# Fitting a helical minibinder to acyl carrier protein

The surface covered by this binder is a mostly helical face of acyl carrier protein from Eubacteriales, where methionine, leucine and phenylalanine side chains lie among acidic residues. The binder, a 77-residue miniprotein, reached across that face with three helices.

Target sequence: MVELERVQQLLAMASPKEIEEITPEKHLISDLEMDSFGLMEVVMAFEDEFGVEIPDRDLRLLDTVEDVLIYLEDKTGTQHMPARVF

Starting binder sequence: SLLEELIEVAREYRDLSPEVLRIIVLRSFKAAVLAPVGPDKRARRERYREDRGELEREFERRWRIVDEIIREERRAQ

Here is the predicted structure of the unmutated complex.
């Protein structure tokens, strides 16, 4: 399960924006003002935190915070979308 | 050489956007420059943090060359 809060905490390490501004629709580069070094470090942090490998070619899929959430859910092997109240 | 390695990496991924390509080339640059010479990850992370400004300048210098080559090759297609 990939929680938004965990992703927000990692993104905040490389963005000048506050955690509250790191919402699903935000673009990592244009909205969160992350540079290439910051993005590289966050990708490494995602790999470490979620125990995944992110191949270079998959980096093209990570445009928004929501893209990151969807990608990490898929890579952690869960078949569920983020849980809704059943 | 390092520069030649980065050019080859960029050629492999030249179908991707310049922004994504830059990150991929940067990952390769970091791997080459910060190869594990010390005994643990903490030492590597500390060297990276202390040297970041210099690493950014060294990367930027090489990236301009790589980027220009890829742009020229795209125009030749």

All structures and binding outcomes here were computed from modelled interfaces, and none was measured. Each mutant was made from the current lead, the best design up to that point, and compared with it.

## 1. Isoleucine 23 to lysine

Ile23, on the binder's second helix, rested against the target's Ser36 and Leu39. With lysine there, the predicted binding verdict was strongly unfavorable. No reliable pose emerged, plausibly because a charge was costly to bury beside a leucine.

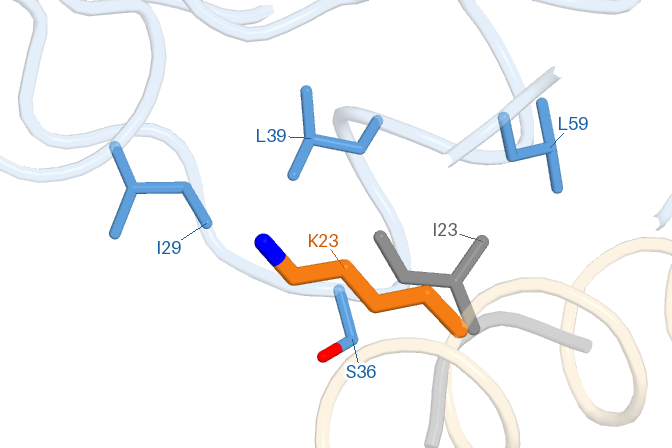
Isoleucine 23 to lysine, overlaid on the earlier pose near target Ser36 and Leu39, with the old side chain gray, the new one orange and target residues blue. Throughout, dashed lines are the polar contacts of just the one model drawn; the text counts only contacts that most of the models share.

## 2. Glutamate 19 to serine and isoleucine 23 to leucine

On the binder's second helix, Glu19 touched target Ile29, while Ile23 met target Ser36 and Leu39. Versus the current lead, the double mutant was predicted to be the weaker binder. It could not be placed with confidence, and this comparison alone could not assign the loss to either substitution.

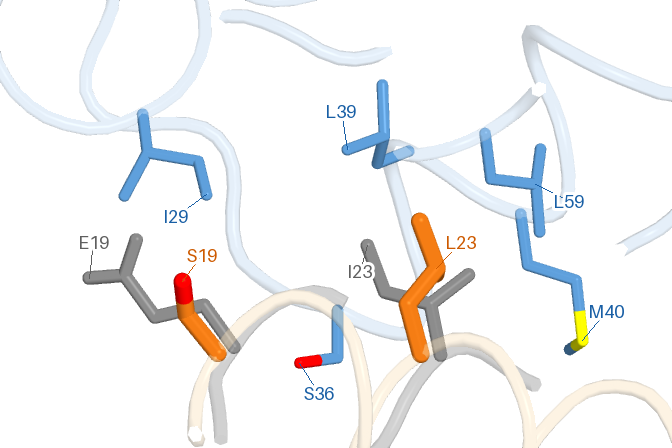
Glutamate 19 to serine and isoleucine 23 to leucine, with target Ile29, Ser36 and Leu39.

## 3. Arginine 27 to lysine

Arg27, on the binder's second helix, formed salt bridges with the target's Glu47 and Asp56, hydrogen-bonded to its Ile54 backbone and lay against its Met40 and Leu59. With lysine, modelled target engagement was comparable to that of the current lead, which stayed in place.

Lys27 retained target Met40 and Asp56, and binder Lys41 gained a salt bridge to target Asp48. The conserved charge, perhaps helped by that new pairing, seemed to make up for the missing contacts.

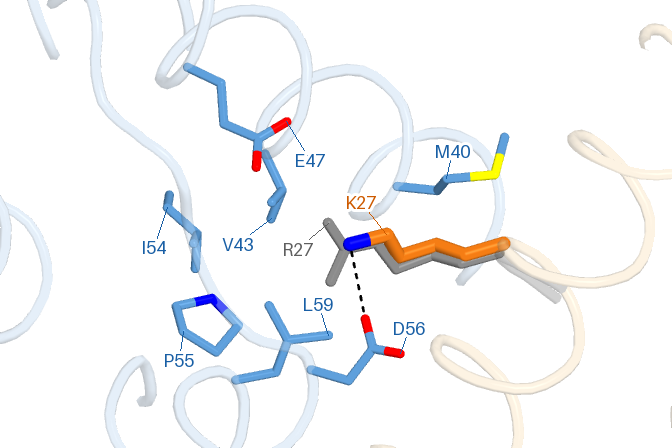
Arginine 27 to lysine, with target Met40, Glu47, Ile54 and Asp56.

## 4. Tyrosine 13 to glutamate

Tyr13, on the binder's first helix, leaned on target Asp56 and Arg57. Given glutamate instead, the binder was expected to hold the target much less strongly. Its pose became uncertain. Removing a broad ring and putting a negative charge beside an aspartate may both have hurt.

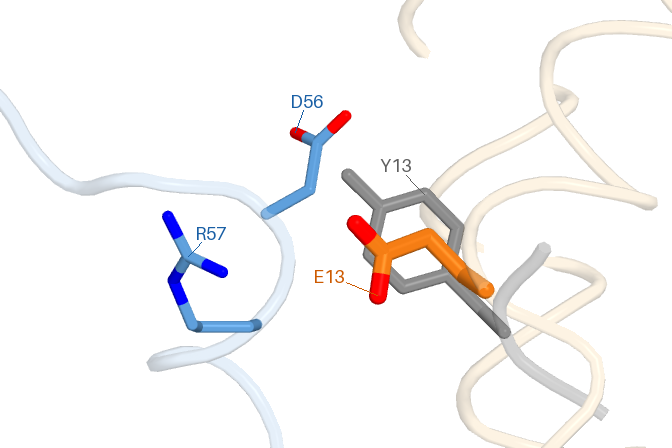
Tyrosine 13 to glutamate, with target Asp56 and Arg57.

## 5. Arginine 27 to isoleucine

Binder Arg27 paired with target Glu47 and Asp56 while also touching the nonpolar Met40 there. The computed consequence of substituting isoleucine was greatly weakened binding, with no dependable pose. A short, branched hydrocarbon cannot form salt bridges, which probably explained why it fared so differently from lysine.

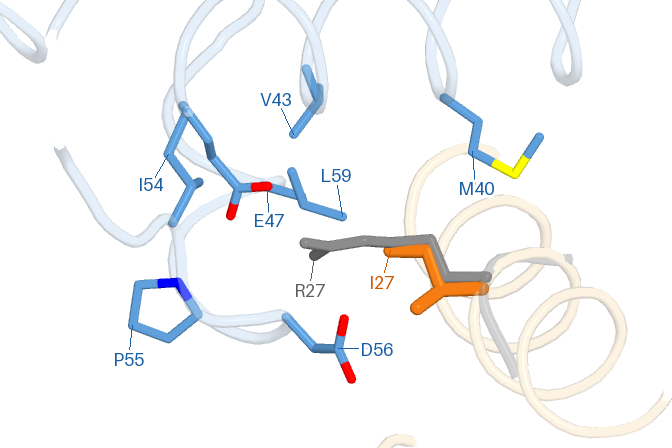
Arginine 27 to isoleucine, overlaid on the earlier pose near target Met40, Glu47 and Asp56.

## 6. Tyrosine 48 to isoleucine and arginine 52 to tyrosine

On the binder's third helix, Tyr48 touched target Phe37 and hydrogen-bonded to target Glu41, while Arg52 formed salt bridges with target Asp35 and Glu41. Together, the substitutions appeared to impair predicted binding severely.

No convincing complex was found. Losing polar partners for the target's acids was a likely cause, though each substitution's share was unknown.

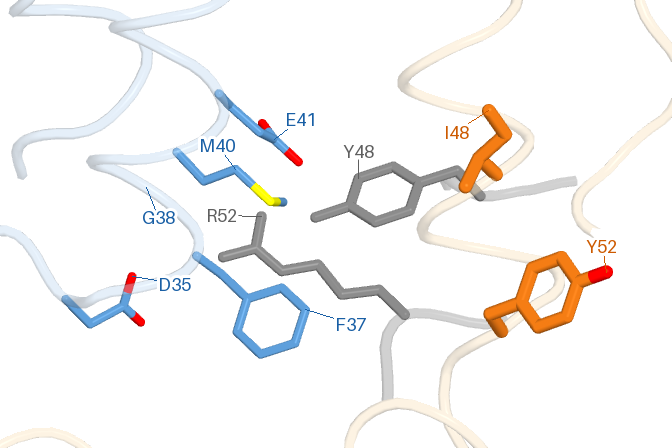
Tyrosine 48 to isoleucine and arginine 52 to tyrosine, overlaid on the earlier pose near target Asp35, Phe37 and Glu41.

## 7. Leucine 26 to serine

Leu26, on the binder's second helix, nestled against target Ser36, Phe37 and Met40. For serine, the computed verdict was heavily unfavorable, and the binder's placement was unresolved. Serine was presumably too small and polar to cover the phenylalanine and methionine.

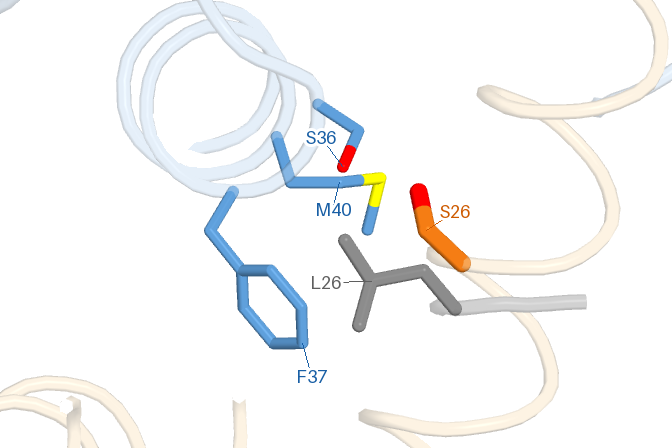
Leucine 26 to serine, with target Ser36, Phe37 and Met40.

## 8. Arginine 27 to glutamate

This substitution reversed the charge of binder Arg27, the partner of target Glu47 and Asp56. Against the current lead, the mutant was predicted to be a far weaker binder. It had no trustworthy pose, consistent with repulsion between the new glutamate and those acids.

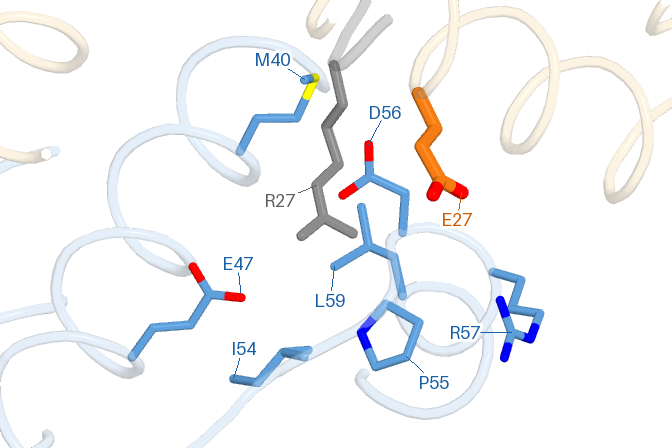
Arginine 27 to glutamate, with target Met40, Glu47 and Asp56.

## 9. Isoleucine 24 to asparagine

Ile24, on the binder's second helix, sat against target Asp56. With asparagine, modelled engagement was sharply reduced, and no clear binding arrangement remained.

The aspartate contact alone did not explain so large a loss. Asparagine is a relatively poor helix former, so it may also have unsettled the binder itself.

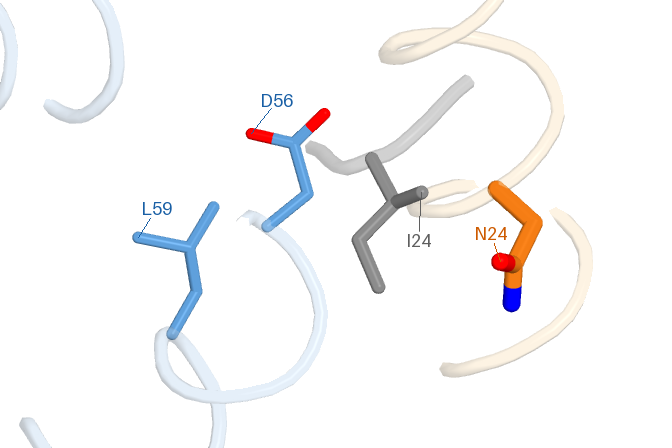
Isoleucine 24 to asparagine, with target Asp56 and Leu59.

## 10. Tyrosine 48 to leucine

Binder Tyr48 offered packing to target Phe37 and a hydrogen bond to target Glu41. With leucine, the binder was expected to bind about as strongly, and the substitution was not carried forward.

Leu48 only grazed target Glu41, and binder Ile23 lost touch with target Ser36. The tyrosine's hydrogen bond therefore looked dispensable. That cast suspicion on the loss of binder Arg52 in mutant 6, although isoleucine need not behave like leucine at position 48.

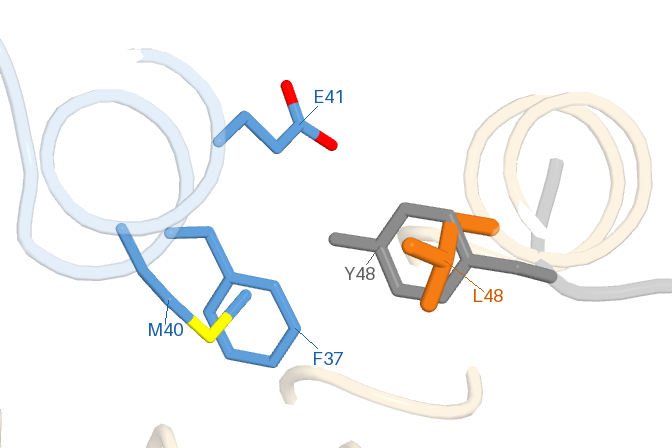
Tyrosine 48 to leucine, with target Phe37, Met40 and Glu41.

## 11. Leucine 26 to lysine

Binder Leu26 covered a largely nonpolar spot formed by target Ser36, Phe37 and Met40. The predicted consequence of lysine was much weaker binding, without a credible pose. Since small serine and long lysine both fared badly, this position probably needed hydrophobic character as well as bulk.

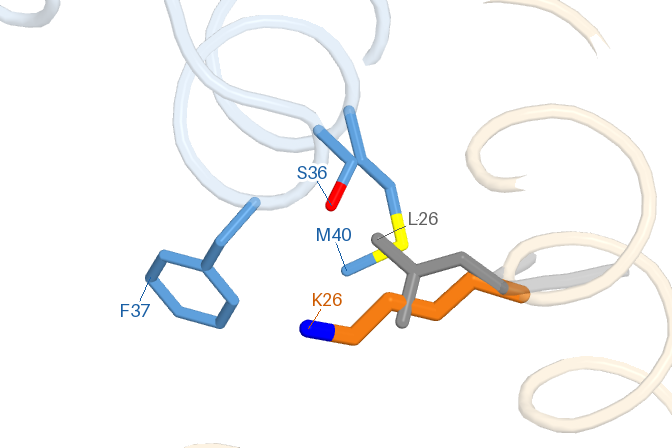
Leucine 26 to lysine, with target Ser36, Phe37 and Met40.

## 12. Isoleucine 23 to leucine

Binder Ile23, which touched target Ser36 and Leu39, here became leucine with no accompanying substitution. This appeared to improve predicted binding greatly, and the mutant became the current lead.

Leu23 kept those neighbors and also reached target Met40. Elsewhere, binder Glu60 met target Phe37, while binder Arg27 slipped away from target Leu59 and binder Lys30 loosened from target Met40 and Met44.

Leucine branches one carbon farther from the backbone than isoleucine, which may have suited both this surface and the helix. In hindsight, the loss in mutant 2 probably came from glutamate 19 to serine, at least in that combination.

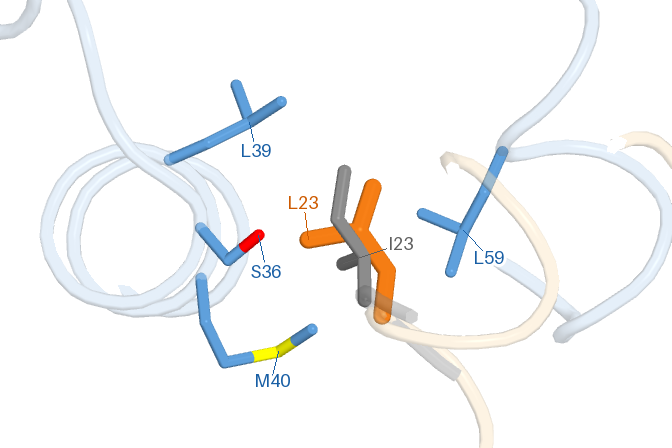
Isoleucine 23 to leucine, with target Ser36, Leu39, Met40 and Leu59.

## 13. Lysine 30 to isoleucine and arginine 44 to leucine

Lys30, on the binder's second helix, only brushed target Met40, Glu41 and Met44, and Arg44, on its third, had no consistent partner on the target. The predicted verdict on the pair was favorable, and both substitutions joined Leu23 in the current lead.

Ile30 settled on target Met40 and Leu44 on target Met44. Binder Arg45 gained contact with target Ala45, while binder Tyr48 pressed against target Glu41 and hydrogen-bonded to the backbone of target Phe37. Nonpolar side chains likely covered the methionines better than loosely engaged charges had, but neither substitution could be credited alone.

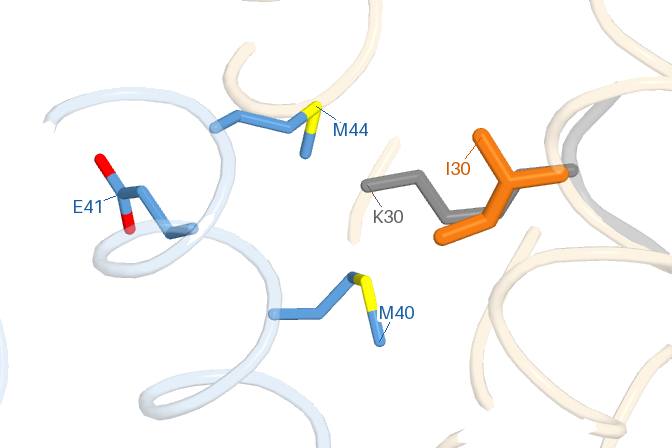
Lysine 30 to isoleucine, with target Met40, Glu41 and Met44.

## 14. Arginine 45 to leucine

Arg45, on the binder's third helix, lay against target Met44 and Ala45 and formed salt bridges with target Asp48 and Glu49. Versus the current lead, the leucine mutant was predicted to be the stronger binder, and it took over as lead.

Leu45 preserved the nonpolar contacts and gave up the salt bridges, while binder Arg42 picked up target Asp48. Exposed salt bridges often contribute little because water competes for the charges. Leucine may have supplied the useful packing while a neighbor took over the charge pairing.

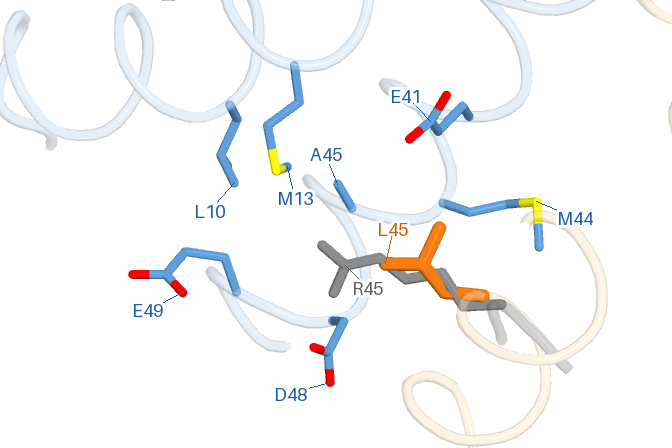
Arginine 45 to leucine, with target Met44, Ala45, Asp48 and Glu49.

## 15. Leucine 23 to histidine and glutamate 60 to lysine

Binder Leu23 now touched target Ser36, Leu39, Met40 and Leu59, and Glu60, on the binder's third helix, touched target Phe37. With both substitutions, computed engagement fell far below that of the current lead.

His23 kept all but target Ser36, and Lys60 still met target Phe37. Farther off, binder Glu12 and Asp15 lost their bonds to target Arg57, and binder Val20 left target Leu59. A polar ring in a greasy site may have shifted the binder, though the charge reversal could also have contributed.

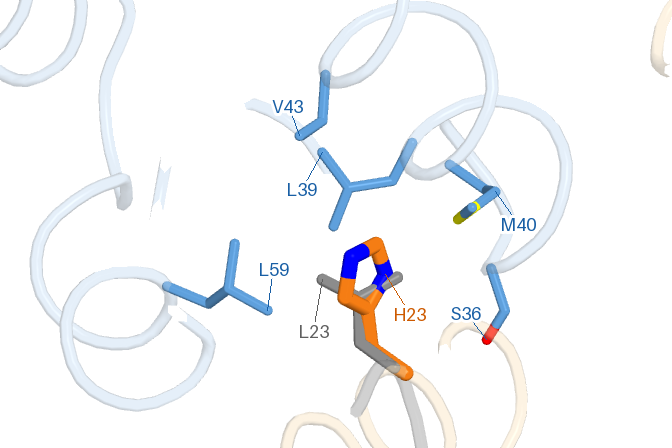
Leucine 23 to histidine, with target Ser36, Leu39, Met40 and Leu59.

## 16. Leucine 26 to isoleucine and arginine 52 to tyrosine

Binder Leu26 contacted target Ser36, Phe37 and Met40, while binder Arg52 touched the same phenylalanine and paired with target Asp35 and Glu41. With both replaced, the binder was expected to bind much less strongly.

Ile26 kept the same neighbors. Tyr52 stayed on target Phe37 and hydrogen-bonded to the backbone of target Gly38, but the salt bridges were gone, and other contacts were reshuffled. Lost charge pairing was a plausible cause, as in mutant 6, but the tyrosine was never tested alone.

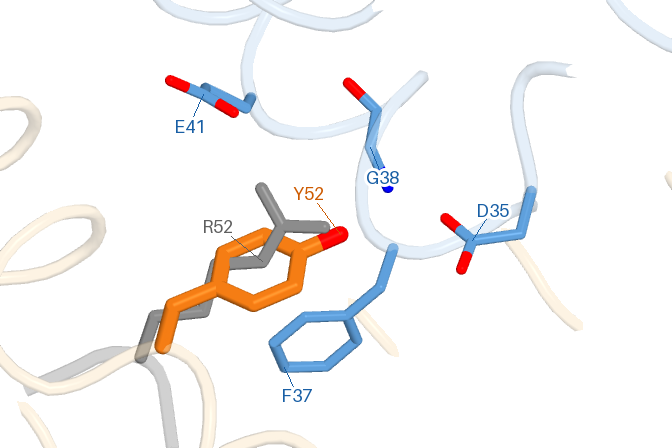
Arginine 52 to tyrosine, with target Asp35, Phe37, Gly38 and Glu41.

## 17. Leucine 23 to tyrosine

Binder Leu23 occupied the space among target Ser36, Leu39, Met40 and Leu59. Tyrosine appeared to impair modelled binding drastically, leaving the pose in doubt. Its large, hydroxyl-tipped ring probably did not fit a site sensitive even to the difference between leucine and isoleucine.

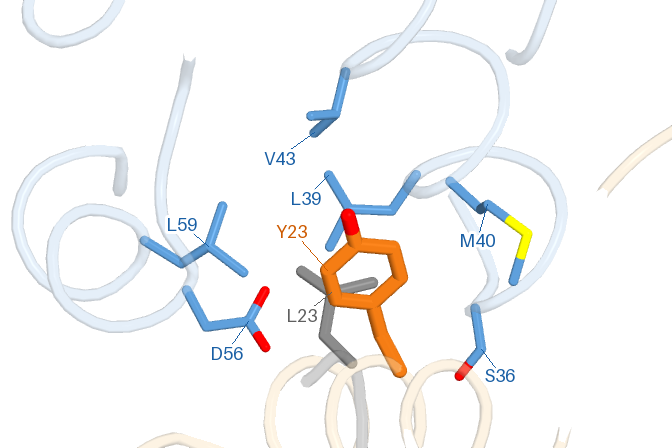
Leucine 23 to tyrosine, with target Ser36, Leu39, Met40 and Leu59.

## What this target wants from a binder

The best design overall was mutant 14, predicted to bind far better than the start and modelled with a confident interface. It carried isoleucine 23 to leucine, lysine 30 to isoleucine, arginine 44 to leucine and arginine 45 to leucine.

Final binder sequence: SLLEELIEVAREYRDLSPEVLRLIVLRSFIAAVLAPVGPDKRALLERYREDRGELEREFERRWRIVDEIIREERRAQ

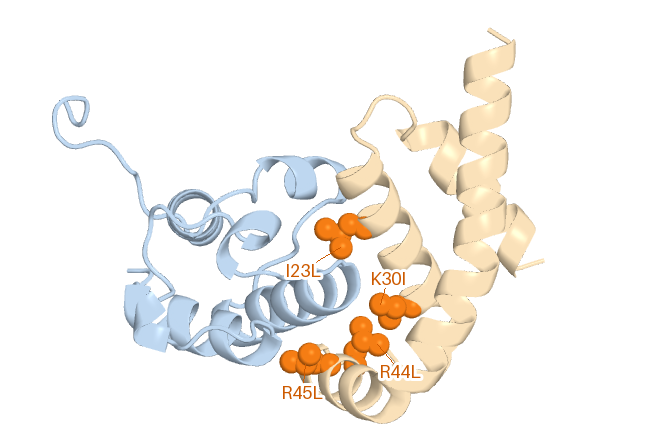
The whole final complex, with the target pale blue, the binder pale orange and side chains that differ from the start as orange spheres.

The predictions favored a hydrophobic center, with leucines at binder positions 23 and 26 covering target Phe37, Leu39, Met40 and Leu59. They also favored extending that cover toward target Met44 and Ala45, using binder Leu45 and the jointly tested Ile30 and Leu44.

Around that center, they favored a positive side chain at binder position 27, either arginine or lysine, facing target Asp56, with binder Tyr13 and Ile24 retained nearby. Binder Arg52, opposite target Asp35 and Glu41, looked worth keeping, as did binder Glu19, though the evidence for both came from double mutants. Binder position 48 accepted either tyrosine or leucine.

The binder substitutions to avoid, by these predictions, were charged or bulky aromatic residues at 23, polar or charged ones at 26, nonpolar or acidic ones at 27, glutamate at 13 and asparagine at 24.